Nanobody variants against a proteic killer suppression protein

The starting design is a 122-residue nanobody that sits mainly against loops of its target, a proteic killer suppression protein from Rhodospirillales.

Target sequence: MRDIKHRGLRELFENGQSRYVDKRFQKNALLILDHLDGIADLADCMGVRKFHPLIGNRAGQYAMSVSGNWRITFTWDGKDIVILDLEDYH

Starting nanobody: EVQLVESGGGLVQPGGSLTLSCAASGFTFTIDFMAWYRQAPGKKRELVAGIFSDGYSFYMDSVKGRFTISRDNAKNSVYLQMNSLRAEDTAVYYCAAESDDPDDPGDLYTYWGQGTLVTVSS

Structure prediction before any mutation:
């Protein structure tokens, strides 16, 4: 994992907690970030928290479920992960 | 008790077609995420296609344009239309459903079917 563009997720990953991430999401968000930091290939995401590619104008991005409709979105460049955002899908 | 039951597997020639079906029972609600995975002998299980309850669907590159996923929300059933089948599509196909863990809401739990064998042989 090369970078985290979301401030709250970066603080959560670095410190184990963040005032910018709702407490109800912190456990699952940290599990996702720890997993993505440890992968060697995108195949390591299969079957993990509704992992799927995004389509249309989001092509090249991927998502994993945090809770309910909330997702962490990220890119994979063939070598590394960049965390983009914590998003609500409605 | 929750059950997923796949059907529709079989032996088919290259270029042929099959329709896989998965019936989910024991749920009292519409399952948000359902998917097909496959596992070839000696290989890891891989995601093939998935579909959400709102109809958003996606495919792995190896099957795009050949496979179509669909679902019936009222029945919690998911289908995989497989066209232009190739020898490399030979695998056991598994239906999966992902839902909140009833004992730990907000934690996802994956239910798996028993699998249905698809053999594509020239």
């Amino acid at each position: 994992m090369r970078d985290i563009k979301h401030r709250g997720l970066r603080e959560l990953f670095e410190n184990g907690q963040s005032r910018y991430v709702d407490k109800r999401f912190q456990k699952n968000a940290l599990l996702i970030l720890d997993h993505l930091d440890g992968i060697a290939d995108l195949a390591d995401c299969m079957g993990v928290r509704k992992f799927h590619p995004l389509i249309g104008n989001r092509a090249g991005q991927y998502a994993m479920s945090v809770s309910g409709n909330w997702r962490i979105t990220f890119t994979w460049d063939g070598k590394d992960i960049v965390i983009l955002d914590l998003e609500d899908y409605h | 008790e929750v059950q997923l039951v796949e059907s529709g597997g079989g032996l088919v020639q290259p270029g042929g077609s099959l329709t896989l079906s998965c019936a989910a029972s024991g749920f009292t609600f519409t399952i948000d995420f359902m998917a097909w995975y496959r596992q070839a002998p000696g290989k890891k299980r891989e995601l093939v296609a998935g579909i959400f309850s709102d109809g958003y669907s996606f495919y792995m590159d190896s099957v795009k344009g050949r496979f179509t996923i669909s679902r019936d929300n009222a029945k919690n059933s998911v289908y995989l239309q497989m066209n232009s089948l190739r020898a490399e599509d030979t695998a056991v196909y598994y239906c999966a459903a992902e839902s909140d863990d009833p004992d730990d809401p907000g934690d996802l739990y994956t239910y798996w079917g028993q699998g249905t064998l698809v053999t594509v042989s020239s």

Numbering runs sequentially along each chain and follows no antibody scheme. In CDR1, Asp32 forms a salt bridge with target Lys50, and Phe33 rests against the same lysine. CDR2 lays Phe52, Tyr56 and Phe58 over target His52, Pro53 and Ile55. In CDR3, Glu98, Gly106 and Leu108 gather around target Arg49 and Lys50, while Asp104 and Asp107 pair with target Lys27 and Arg49, respectively.

All structures and outcomes here are computed predictions, and real binding may differ. Each trial edits the nanobody, working from the best design so far.

Trial 1. Ser57Lys changes a CDR2 serine that just grazes target Ile55. In this variant, predicted binding is stronger than in the starting design, so the edit is carried forward. The lysine also only grazes Ile55, and the contacts do not explain the gain.

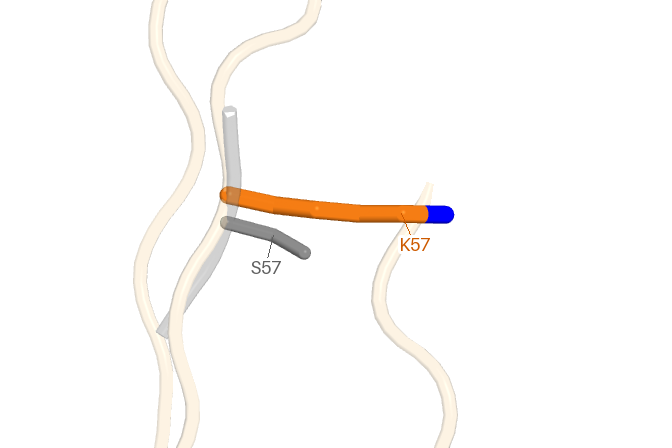
Ser57Lys, with the old side chain gray and the new one orange; target residues, blue in close-ups, are too distant to be drawn here. Only one of the repeated predictions is pictured each time, with dashes for its possible hydrogen bonds; the discussion ignores those that don't recur across predictions.

Trial 2. Tyr56Asn replaces a ring that lies against target Ile55 and His90. The result is predicted to be a looser binder than the best design so far. The asparagine makes no lasting target contact, probably because it is too short and polar to cover this patch.

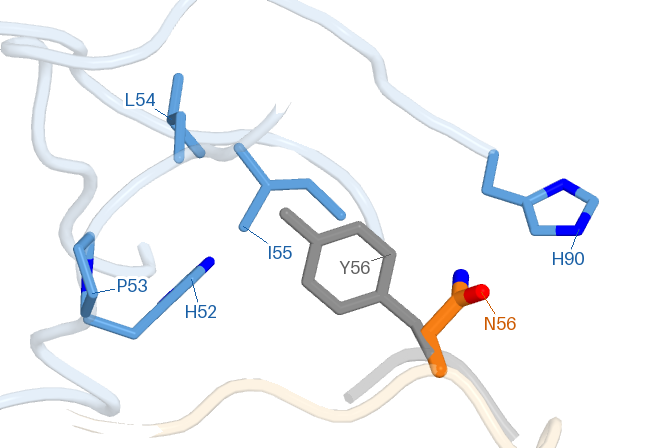
Tyr56Asn beside target His52, Pro53, Leu54, Ile55 and His90.

Trial 3. Phe33Asp+Glu98Asp alters two residues that lean on target Lys50, with Glu98 also hydrogen-bonding to the target backbone at Arg49 and Lys50. This binder is expected to engage far less tightly than the best design so far. It cannot be placed reliably on the target. Losing the ring or shortening the acid could each loosen the grip on Lys50.

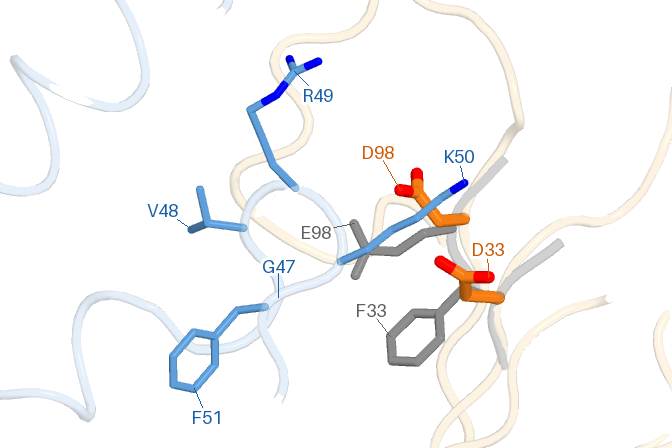
Phe33Asp+Glu98Asp laid onto the earlier design's pose, with target Gly47 through Phe51.

Trial 4. Phe52Gln+Glu98Gln removes a ring touching target Lys50, His52 and His90, and neutralizes the glutamate that holds the target backbone. Predicted affinity is far lower than for the best design so far. The binding geometry is uncertain, and the lost ring, the lost charge or both could be responsible.

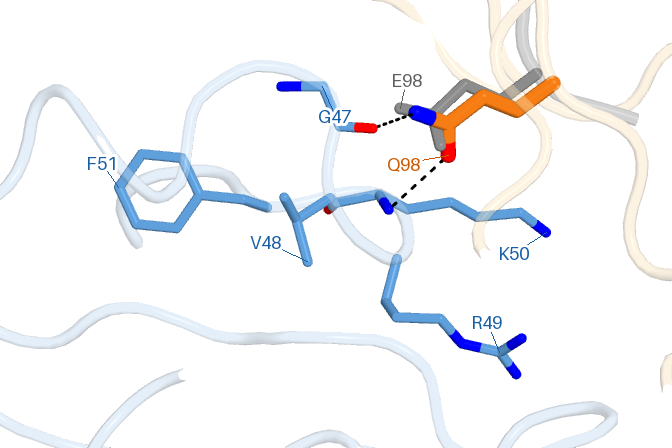
Glu98Gln beside target Gly47 through Phe51.

Trial 5. Phe52Tyr+Glu98Arg changes the same two neighbours of target Lys50, adding a hydroxyl to one and reversing the other's charge. Here the modelled association is far weaker than in the best design so far. No dependable arrangement emerges. Repulsion by target Arg49 and Lys50 is plausible, though the tyrosine's share is unknown.

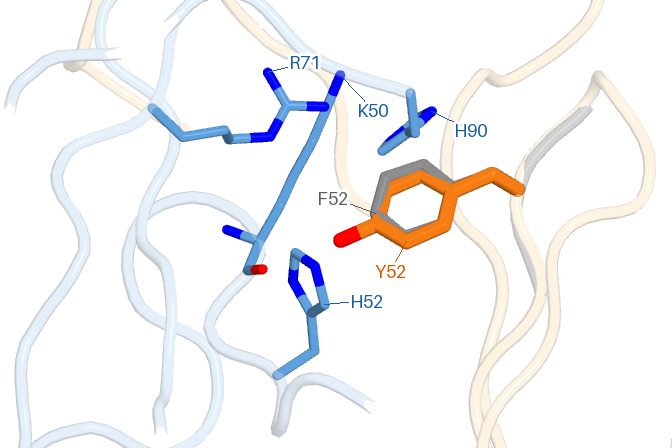
Phe52Tyr laid onto the earlier design's pose, with target Lys50, His52, Arg71 and His90.

Trial 6. Phe52Trp enlarges the ring that sits among target Lys50, His52 and His90. This gives a looser predicted binder than the best design so far. Of those partners, tryptophan keeps only His52, which suggests that the larger ring fits the space less well.

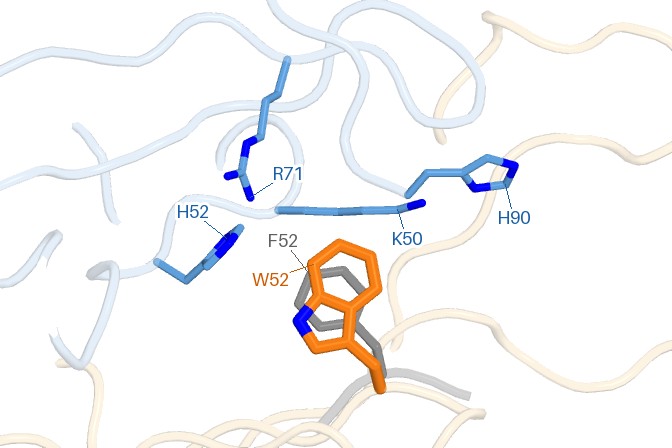
Phe52Trp with target Lys50, His52, Arg71 and His90.

Trial 7. Tyr56Leu+Glu98Ser replaces the ring on target Ile55 and His90 and the glutamate bonded to the backbone of target Arg49 and Lys50. The variant is predicted to engage about as tightly as the best design so far, and is not carried forward. Leu56 meets target Tyr89, and Ser98 still touches Lys50 without the hydrogen bonds. Elsewhere, some contacts with target Met46, Arg49 and Lys50 go, while binder Tyr37 reaches target Gly47, and binder Asp100 and Gly106 hydrogen-bond to target Gly68 and Ser67. These gains may offset the losses.

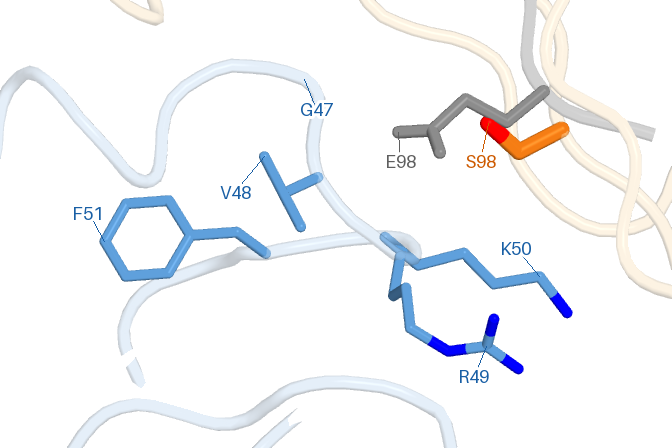
Glu98Ser beside target Gly47 through Phe51.

Trial 8. Tyr56Pro+Glu98Leu again changes the ring on target Ile55 and the glutamate at target Lys50. Expected affinity is far below that of the best design so far. The nanobody finds no reliable placement. Proline may distort CDR2, and leucine may crowd polar backbone groups where the small serine fits.

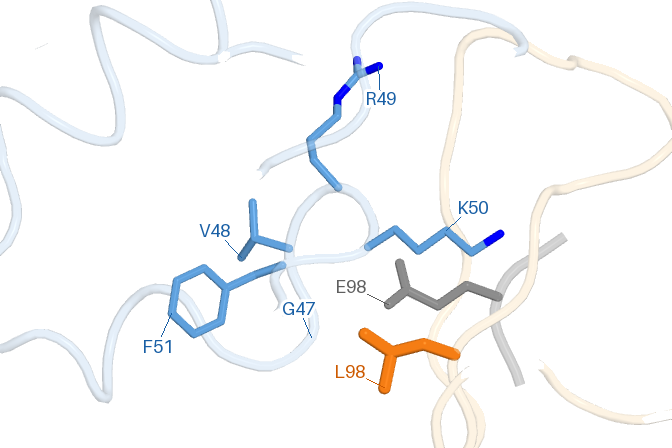
Glu98Leu beside target Gly47 through Phe51.

Trial 9. Asp100Trp+Leu108Ser changes an aspartate with no persistent target contact and a leucine resting on target Arg49 and Lys50. In this variant, computed binding is far weaker than in the best design so far. Its contacts cannot be assigned with confidence. Serine may give up useful nonpolar contact, or tryptophan may be hard for CDR3 to accommodate.

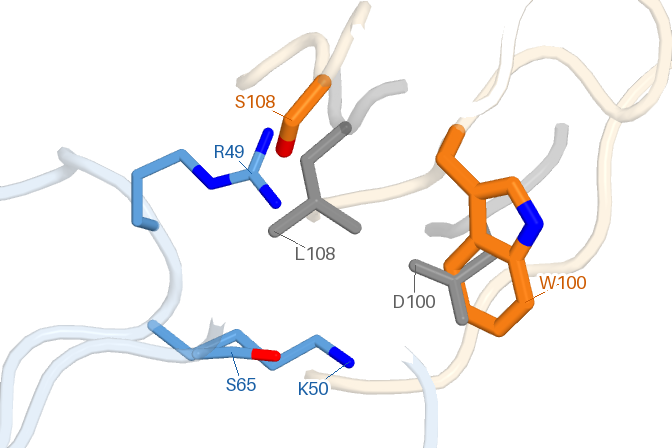
Asp100Trp+Leu108Ser with target Arg49, Lys50 and Ser65.

Trial 10. Phe58Tyr adds a hydroxyl to the ring covering target His52 and Pro53. The resulting binder is predicted to be far looser than the best design so far. Its position on the target is unresolved, but the loss belongs to this one edit. Perhaps the ring's tip has no room, or no polar partner, for a hydroxyl.

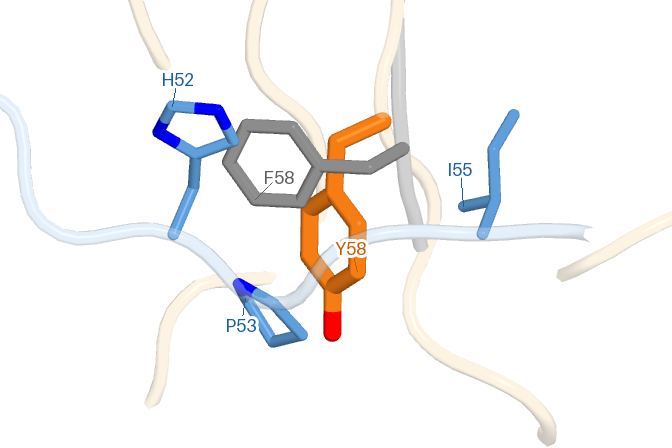
Phe58Tyr with target His52, Pro53 and Ile55.

Trial 11. Pro105Tyr+Thr110Asn replaces a CDR3 proline with no stable target contact and a threonine hydrogen-bonded to the backbone of target Gly47. This binder is expected to engage more tightly than the best design so far, and both edits are carried forward. Tyr105 lies against target Ser67, and Asn110 preserves the bond to Gly47. The added surface might help, but neither edit can be credited alone.

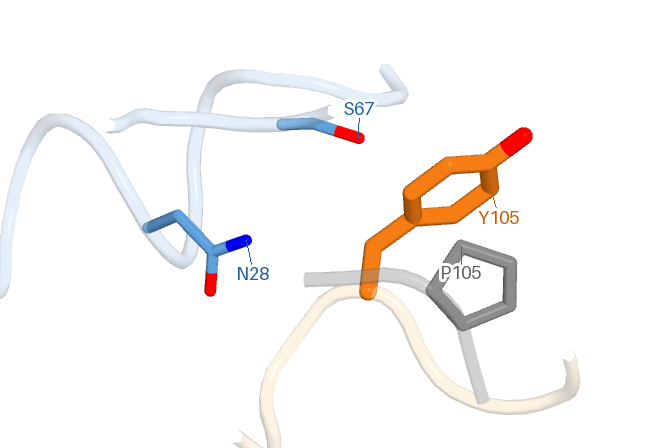
Pro105Tyr with target Asn28 and Ser67.

Trial 12. Tyr56Leu+Phe58Leu swaps out the rings on target Ile55 and on target His52 and Pro53. Predicted affinity falls far short of the best design so far. No trustworthy complex is obtained. Since Leu56 is tolerated in trial 7, suspicion falls on Leu58, although the backgrounds differ.

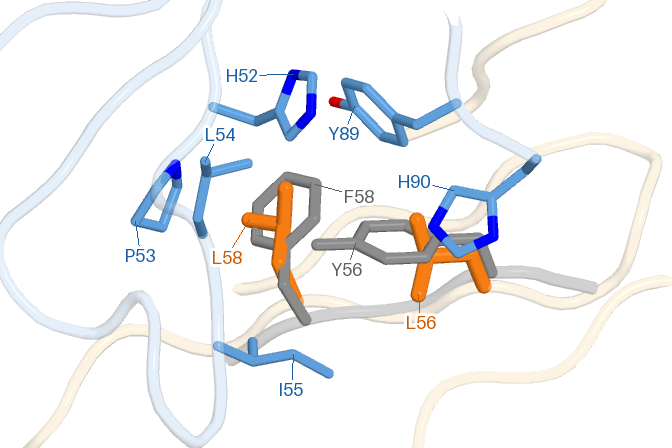
Tyr56Leu+Phe58Leu laid onto the earlier design's pose, with target His52 through Ile55, Tyr89 and His90.

Trial 13. Tyr56Phe+Leu108Glu takes the hydroxyl off the ring on target Ile55 and puts an acid in place of the leucine on target Arg49. The modelled interaction is weaker than in the best design so far. Both residues keep their partners, Glu108 adds a hydrogen bond to the Arg49 backbone, and binder Lys44 and Glu98 reach target Ala43 and Gly47. The contacts do not account for the loss; partly burying a carboxylate is one possible cost.

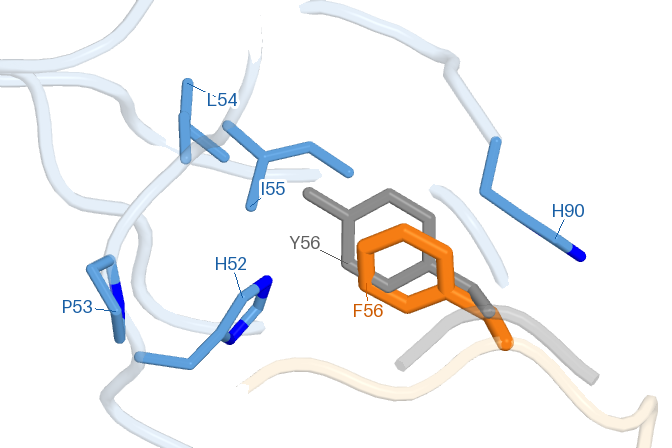
Tyr56Phe with target His52 through Ile55 and His90.

Trial 14. Phe33Met+Leu108Phe changes the nonpolar residues on target Lys50 and Arg49, respectively. The result is predicted to be about as tight a binder as the best design so far, which stays in place. Met33 still touches Lys50, and Phe108 spans Arg49 and Lys50. Binder Tyr37 gains target Gly47, while binder Phe52 loses Lys50. Other sizeable hydrophobic groups can apparently cover the aliphatic stems of these basic residues.

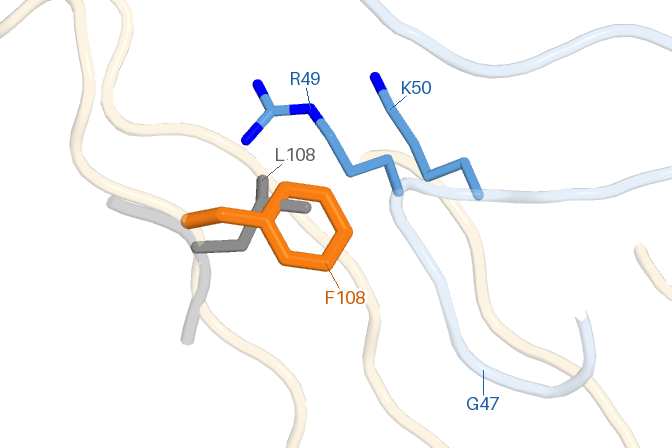
Leu108Phe with target Gly47, Arg49 and Lys50.

Trial 15. Ser99Thr+Tyr105Pro changes a serine that brushes target Lys50 and returns the tyrosine on target Ser67 to proline. This binder is predicted to engage more tightly than the best design so far, and both edits are kept. Thr99 still only brushes Lys50, but the backbones of binder Pro105 and Gly106 now hydrogen-bond to Ser67, and binder Tyr56 bonds to the backbone of target Ile55. A shift in the seating of CDR3 may explain the gain, and Tyr105 appears dispensable.

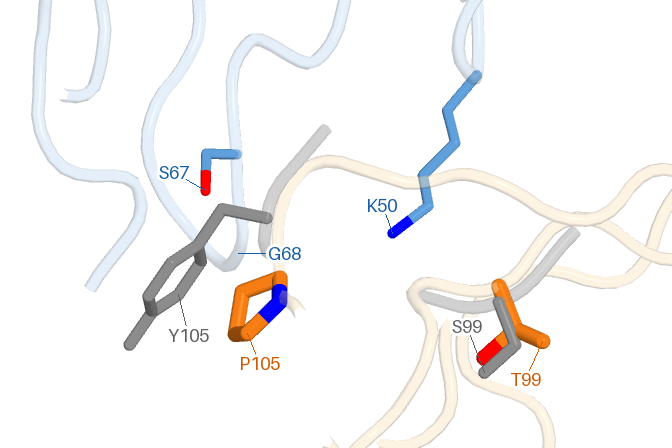
Ser99Thr+Tyr105Pro, with the old binder laid onto the new pose, beside target Lys50, Ser67 and Gly68.

Trial 16. Asp100Tyr+Leu108Asn replaces an aspartate that now forms a salt bridge with target Lys50 and bonds to the backbone of target Gly68, along with the leucine on target Arg49. Computed affinity is far lower than for the best design so far. Tyr100 merely rests against Gly68, Asn108 only skims target Arg49, Lys50 and Ser65, and binder Asn110 loses its bond to target Gly47. Lost charge pairing and lost nonpolar contact may both contribute.

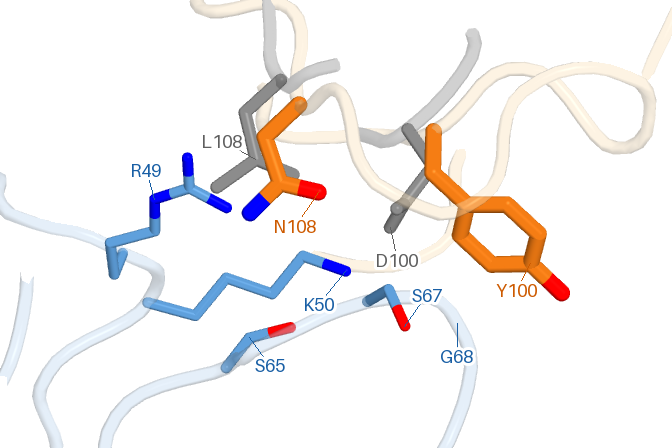
Asp100Tyr+Leu108Asn with target Arg49, Lys50, Ser65, Ser67 and Gly68.

The best design overall comes from trial 15. It differs from the start by Ser57Lys+Ser99Thr+Thr110Asn and is predicted to bind far more strongly, with a confidently modelled interface.

Final nanobody: EVQLVESGGGLVQPGGSLTLSCAASGFTFTIDFMAWYRQAPGKKRELVAGIFSDGYKFYMDSVKGRFTISRDNAKNSVYLQMNSLRAEDTAVYYCAAETDDPDDPGDLYNYWGQGTLVTVSS

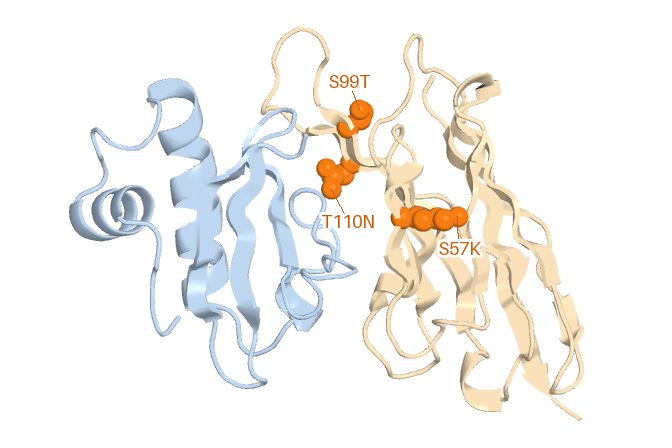
The final complex, with the target pale blue, the binder pale orange and the side chains that differ from the start as orange spheres.

Against this target, the predictions favor a binder that covers the stretch from Met46 to Ile55. Target Lys50 is central, with binder Asp32 and Asp100 pairing with its charge and Phe33, Phe52 and Glu98 surrounding it. Binder positions 33 and 108 seem to suit sizeable hydrophobic side chains. Over target His52 and Pro53, phenylalanine is preferred at binder positions 52 and 58, while position 56 favors nonpolar bulk such as tyrosine. Framework Tyr37, Leu47 and Met60 extend the contact over target Met46 and Pro53, and CDR3 adds hydrogen bonds through Asn110 and the backbone at positions 105 and 106.

The predictions argue most directly against tyrosine at binder position 58, tryptophan at 52 and asparagine at 56. Polar residues at 108, aromatics at 100 and replacements of Glu98 other than serine also look unfavorable, though each is seen only alongside a second edit.